Side-chain swaps in an antibody against a copper-exporting ATPase

Target, putative copper-exporting P-type ATPase A (possibly a single domain): MAEAKIKIEGMMCGHCQKSVTEAISSLKGVSGVEVNLKDKQATVTYDPKKTNTDAIKAAIVKAGYKA

Starting antibody Fv: VH: QVQLQESGPGLVKPSETLSLTCTVSGGSVLRRNALNGWIRQPPGKGLEWIGSIDRRGRPDYNPSLKSRVTISVDTSKNQFSLKMNSMTAADTAVYYCARGVVLRGSDDDDDESFALDYWGQGTLVTVSS VL: QSALTQPPSVSGAPGQRVAISCTGSSALLDSDDFLHWYQQLPRTAPKLLIYGASNRPSGVPDRFSGSQSGTSASLVITGLQPEDEADYFCQSIDTNTGDEVFGTGTKVTVL

Backbone model:
Amino acid sequence: MAEAKIKIEGMMCGHCQKSVTEAISSLKGVSGVEVNLKDKQATVTYDPKKTNTDAIKAAIVKAGYKA
Amino acid sequence: QVQLQESGPGLVKPSETLSLTCTVSGGSVLRRNALNGWIRQPPGKGLEWIGSIDRRGRPDYNPSLKSRVTISVDTSKNQFSLKMNSMTAADTAVYYCARGVVLRGSDDDDDESFALDYWGQGTLVTVSS
Amino acid sequence: QSALTQPPSVSGAPGQRVAISCTGSSALLDSDDFLHWYQQLPRTAPKLLIYGASNRPSGVPDRFSGSQSGTSASLVITGLQPEDEADYFCQSIDTNTGDEVFGTGTKVTVL
Repeated sequence: MAEAKIKIEGMMCGHCQKSVTEAISSLKGVSGVEVNLKDKQATVTYDPKKTNTDAIKAAIVKAGYKA
Repeated sequence: QVQLQESGPGLVKPSETLSLTCTVSGGSVLRRNALNGWIRQPPGKGLEWIGSIDRRGRPDYNPSLKSRVTISVDTSKNQFSLKMNSMTAADTAVYYCARGVVLRGSDDDDDESFALDYWGQGTLVTVSS
Repeated sequence: QSALTQPPSVSGAPGQRVAISCTGSSALLDSDDFLHWYQQLPRTAPKLLIYGASNRPSGVPDRFSGSQSGTSASLVITGLQPEDEADYFCQSIDTNTGDEVFGTGTKVTVL
């Protein structure tokens, strides 16, 4: 398992945190997601055989945020 | 100027479903950087967030209520709605619709806050047989 | 569940200063960006009073001020007026869960 820390712009509310958490958690190969509003950051635990940081960033962008 | 108004029944029988609607005037129910939500207040008590919905229709619910709450948007009527199943006497409260918007700090362009700047007048819902 | 705790009531005579505390876990009070105060006059809806711990919306008198330090936030009313008699609620977001939390509320009585 690998871990990535991804900075995210545009998260200003609790709904934002939950939407990003759900978007990342829905990717195959992701086993853990922690999104923190203060740090403006997602910490993602994933299987590098199934996904990668580019796919994780794309999911965040698709949810309406900048990563 | 945006205004919010709640509508719906004032009396609900135990075990039945509450259905409330918030009508938005002076602006669109869907707005960039805004969330529409519901808050309730039992008589003489504090405020409890129920849930919110964004412009893409993605809801977010208070975990303690999530199993029985649905929030939705009807763009054709410029409204958003609350349904709450399995009502009990403990659900008797004034129900408010509200809108959260992004607000900027006076001296810092990077210091933005999201707060509930628009509130309806509230509607009392009593759960009684 | 996370909680924001306020004193149930405070009182003061006209012209005096009152302060209302709002305390909670570090997750609720680790950033001032998410800390807001609402005023609820009798039999009315809440109204946004302070946002981002210390910013006043247009129309809110400068006798209302807010601050935040550590796991505590404060709303201060100077020059207390009879029309300030109301309930006051802090609100924040748990930065770990995204849950929105209102404070327990404080009734301000003008003597």

The site spanned helical residues G14, H15, Q17, K18, S19, K62 and A63, strand residues V35 and N36, and loop residues M12, C13, L37, K38, G64 and Y65. Antibody residues are marked VH or VL and numbered sequentially along each chain; unmarked residues belong to the target. All structures and outcomes were computed, not measured. Each variant was compared with the template, the best design up to that point.

1. VL D30N removed a charge from a CDR-L1 residue that packed on K38 and made a backbone hydrogen bond to it. Computed binding stayed level, and the swap was not kept. Asparagine preserved both interactions, suggesting that they did not need the charge.

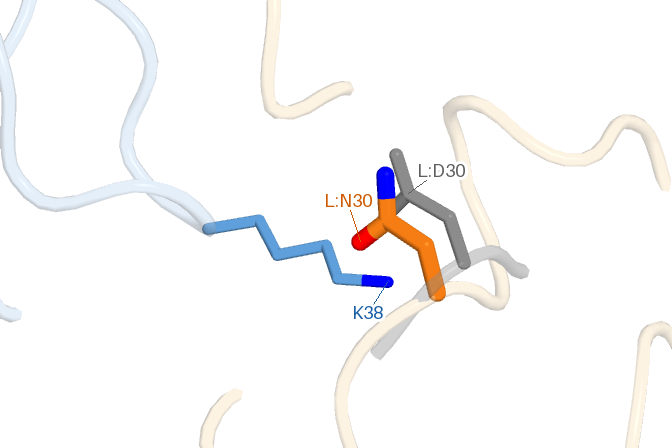
VL D30N beside K38, with the old side chain gray, the new one orange and the target blue. Dashes in these pictures mark polar contacts in a single prediction; a bond that most other predictions lack is treated as absent in the text.

2. VH L35E + VL I93Y replaced a CDR-H1 leucine lying against C13 and H15 and a CDR-L3 isoleucine lying against C13 and G14. The variant underperformed in silico and was dropped. It could not be placed reliably on the target. Burying a carboxylate or crowding in a ring might each be costly, but their effects were not separated.

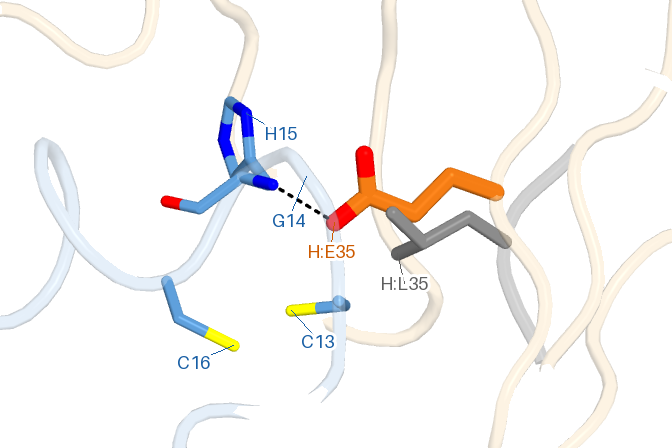
VH L35E with C13, G14, H15 and C16.

3. VL T97A trimmed a CDR-L3 threonine that only grazed Q17 and K18. Predicted binding was essentially unchanged, so the template stood. Alanine grazed the same residues; the threonine side chain apparently contributed little.

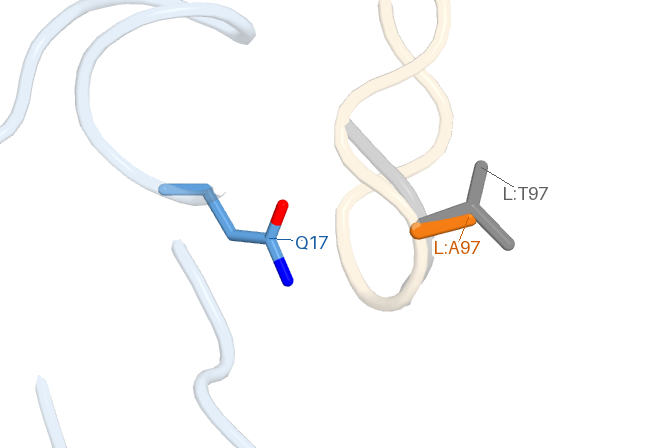
VL T97A near Q17.

4. VL I93V shortened the isoleucine against C13 and G14 by one carbon. Computed binding went up sharply, and this variant became the template. Valine packed on L37 instead, while VH S52 and VH D54 gained hydrogen bonds to H15, and VL E100 to the G14 backbone. The smaller side chain probably let the surrounding loops settle against the helix.

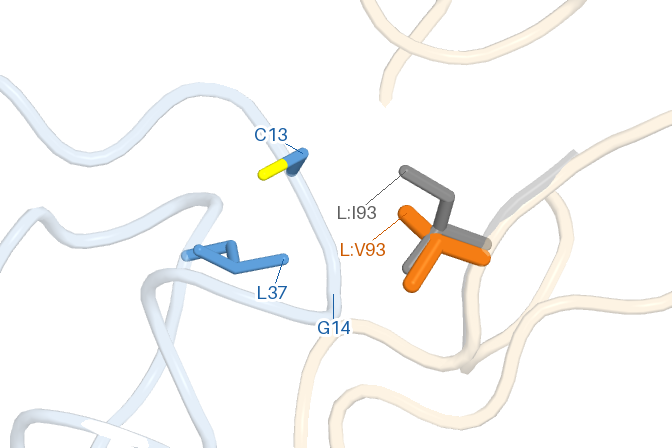
VL I93V with C13, G14 and L37.

5. VH S52D + VL F34Y altered a CDR-H2 serine hydrogen-bonded to H15 and a CDR-L1 ring packed on M12 and L37. The pair made no clear difference in silico and was set aside. Tyrosine kept the packing and added a hydrogen bond to the L37 backbone, but aspartate merely rested against H15. Hydrogen bonds from VH D54 to H15, VL D30 to K38 and VL G98 to Q17 disappeared, so gains and losses may have cancelled.

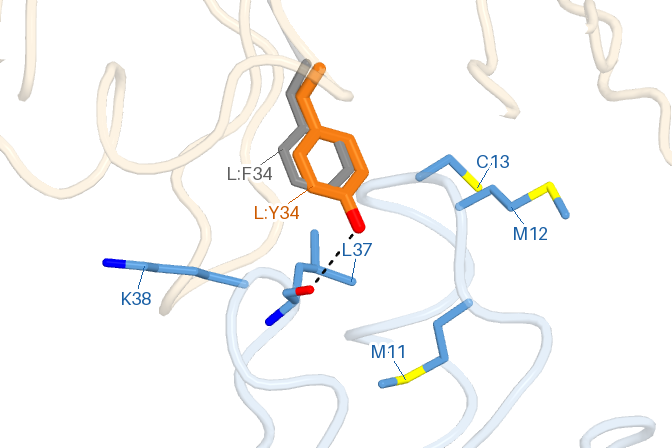
VL F34Y with M11, M12, C13, L37 and K38.

6. VH S52G removed the same serine side chain, and with it the hydrogen bond to H15. The swap was predicted to stabilize the complex greatly and was carried forward. Glycine made no lasting contact, but VH D60 now hydrogen-bonded to H15, giving up its salt bridge with K18, and the VH Y61 backbone bonded to K18. Freed space or flexibility likely allowed a better arrangement around the histidine.

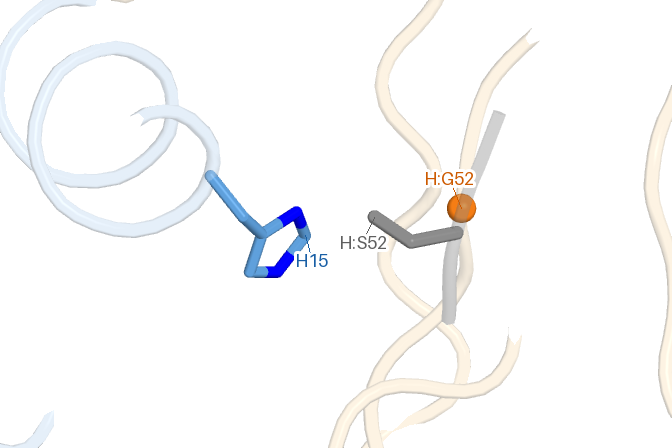
VH S52G beside H15.

7. VL T95L replaced a CDR-L3 threonine that packed on L37 and K38 and shared a backbone-to-backbone hydrogen bond with L37. This variant was predicted to bind worse and was discarded. The backbone bond and K38 packing survived, and VL D30 gained a salt bridge with K38, but packing on L37 was lost. Compact, beta-branched threonine presumably fitted this loop better than the longer leucine.

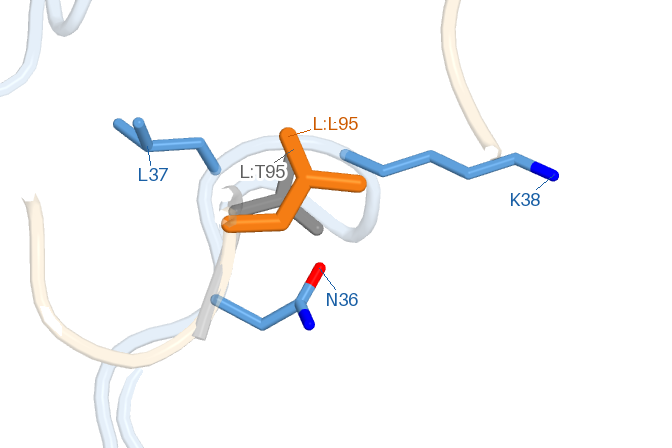
VL T95L with N36, L37 and K38.

8. VH D54Q + VL G98S changed a CDR-H2 aspartate that packed on and hydrogen-bonded to H15, and a CDR-L3 glycine whose backbone bonded to Q17. Computed binding fell steeply, and neither swap was kept. No dependable binding arrangement emerged. Glutamine may have been too long for its place, or serine may have strained the loop.

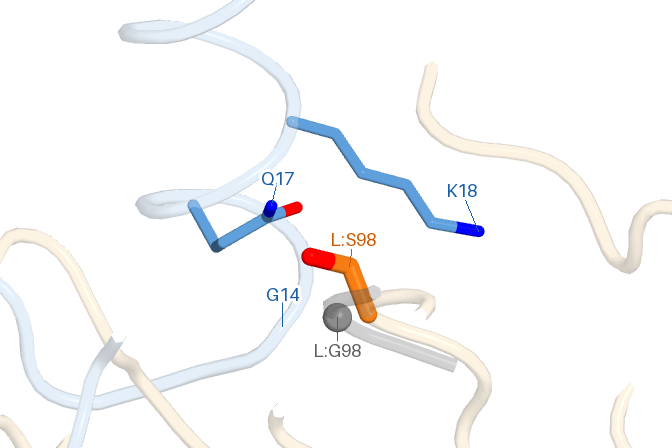
VL G98S with G14, Q17 and K18, the variant overlaid on the template's pose.

9. VH R31V exchanged a CDR-H1 arginine that had no persistent target contact. The predicted effect was negligible, and the template remained. Valine likewise stayed clear of the target, as expected for a position outside the interface.

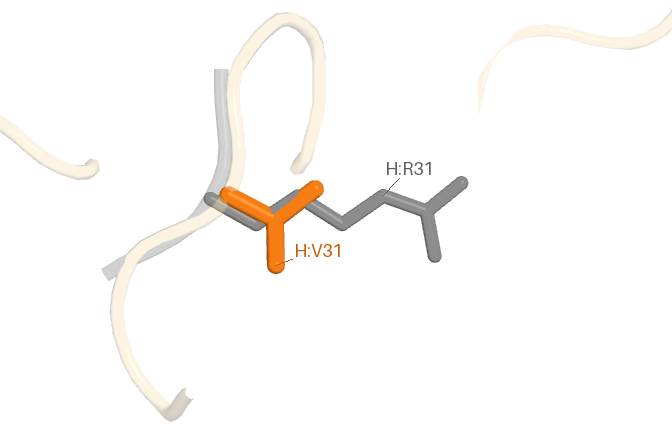
VH R31V, with no target residue near enough to draw.

10. VL G98L put a bulky side chain on the glycine that bonded to Q17 through its backbone. The swap was predicted to destabilize the complex severely and was rejected. Again the binding geometry was uncertain. Together with variant 8, this suggested that the position lacked room for a side chain or needed a backbone shape favored by glycine.

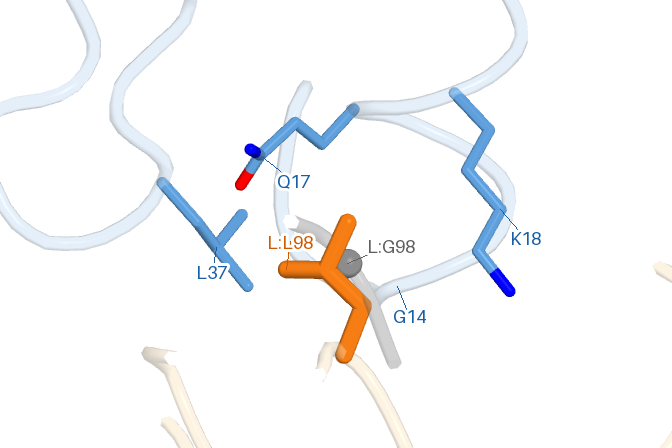
VL G98L with G14, Q17, K18 and L37.

11. VH D60S + VH S113I changed the CDR-H2 aspartate that bonded to H15 and packed on H15 and K18, along with a CDR-H3 serine lacking stable contacts. The pair outperformed the template in silico and replaced it. VH S60 kept the aspartate's contacts, VH I113 made no steady ones, and the backbone hydrogen bond to K18 passed from VH Y61 to VL T97. A small neutral partner may have suited H15, although neither swap was tested alone.

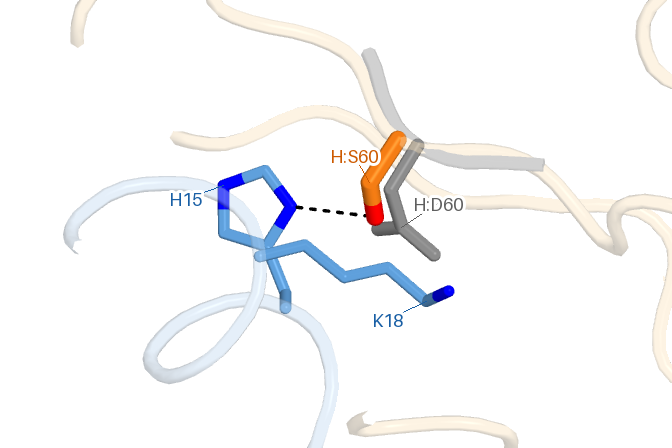
VH D60S with H15 and K18.

12. VH P59Q replaced a CDR-H2 proline that just brushed H15. Computed binding held steady, and the proline stayed. Glutamine was equally peripheral, and VH R56 lost its hydrogen bond to the K62 backbone at no evident cost.

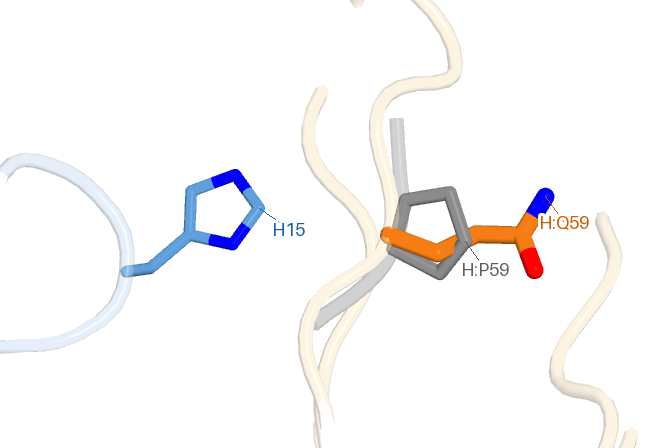
VH P59Q near H15.

13. VL D99G removed the CDR-L3 carboxylate that formed a salt bridge with K18. The variant was predicted to bind far worse and was abandoned. Glycine scarcely reached the lysine, whose backbone hydrogen-bond partner reverted from VL T97 to VH Y61. Leaving K18 without this countercharge was the likely cost, perhaps compounded by a looser loop.

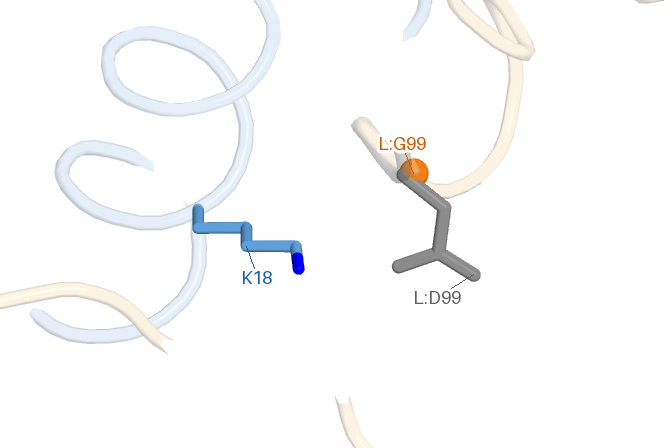
VL D99G beside K18.

14. VH S60D + VL V93I restored two starting residues, replacing the serine at H15 and K18 and the valine on L37. The combination underperformed heavily in silico and was not adopted. Aspartate kept the serine's contacts, while isoleucine returned to C13 and G14. VH E112 lost its packing on M12, and the hydrogen bonds from VL T97 to K18 and VL E100 to G14 vanished. Variant 4 pointed to isoleucine as at least part of the cause.

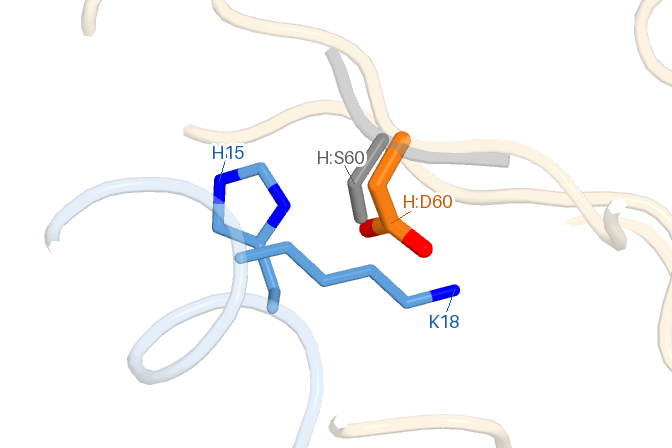
VH S60D with H15 and K18.

15. VH R58F replaced a CDR-H2 arginine that packed on S19 and A63 and hydrogen-bonded to H15, S19 and the A63 backbone. Predicted binding was about the same, so the template was retained. The ring packed on H15, S19 and E22, while VH R56 left K62 to take over the bonds to S19 and A63. That substitution by a neighbor may have cushioned the change, though VL G98 also lost its bond to Q17.

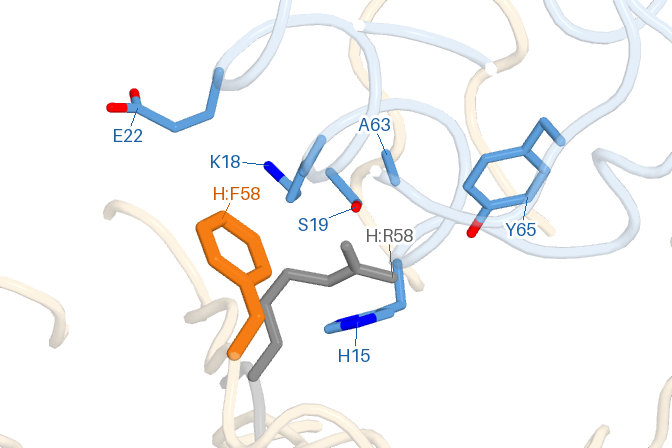
VH R58F with H15, K18, S19, E22, A63 and Y65.

16. VL V93T + VL T97Y changed the valine packed on L37 and the threonine whose backbone bonded to K18. Computed binding went down, and the pair was left out. Tyrosine preserved the backbone bond, but VL T93 only skimmed G14 and L37. Threonine is about the size of valine, so its polarity plausibly weakened the packing, though a cost from tyrosine could not be excluded.

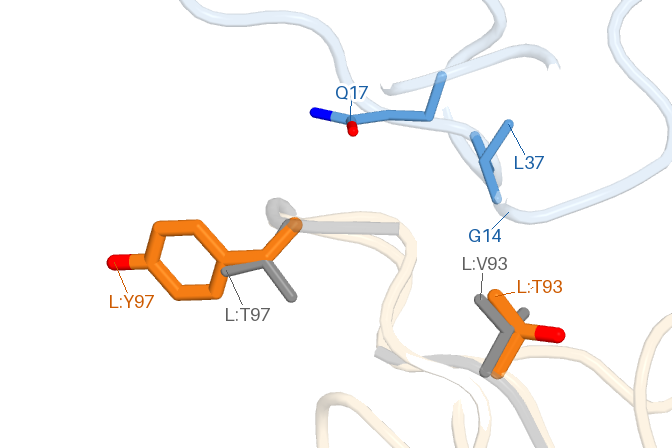
VL V93T + VL T97Y with G14, Q17 and L37.

The best design was variant 11, carrying VH S52G + VH D60S + VH S113I + VL I93V. It had a confidently modelled interface and was predicted to bind far better than the starting antibody.

Final sequences: VH: QVQLQESGPGLVKPSETLSLTCTVSGGSVLRRNALNGWIRQPPGKGLEWIGGIDRRGRPSYNPSLKSRVTISVDTSKNQFSLKMNSMTAADTAVYYCARGVVLRGSDDDDDEIFALDYWGQGTLVTVSS VL: QSALTQPPSVSGAPGQRVAISCTGSSALLDSDDFLHWYQQLPRTAPKLLIYGASNRPSGVPDRFSGSQSGTSASLVITGLQPEDEADYFCQSVDTNTGDEVFGTGTKVTVL

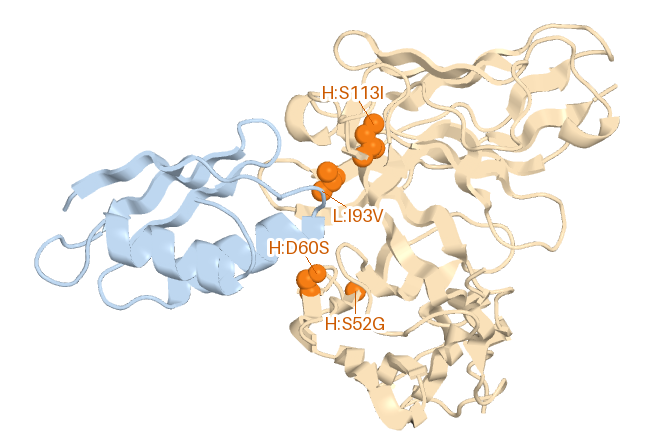
The final complex, with the target pale blue, the antibody pale orange and the side chains that differ from the start as orange spheres.

For this target, the predictions favored a close fit around G14 to K18. H15 was best served by short hydrogen-bonding side chains at VH 54 and VH 60, glycine at VH 52 and nonpolar packing from VH L35. K18 called for a carboxylate at VL 99, and the Q17 contact for glycine at VL 98. L37 favored compact, branched residues: valine at VL 93 and threonine at VL 95. Aromatic rings at VH 114 and VL 34 covered M12, helped by VH V102, while VH R56 and VH R58 engaged the S19, K62 and A63 edge. VH 31, VH 58, VH 59 and VL 30 tolerated the swaps tried, as did VL 97 with alanine. The predictions argued against extra bulk at VL 93, 95 or 98, against removing the charge at VL 99 and, less firmly, against polarity at VL 93 or charge at VH 35.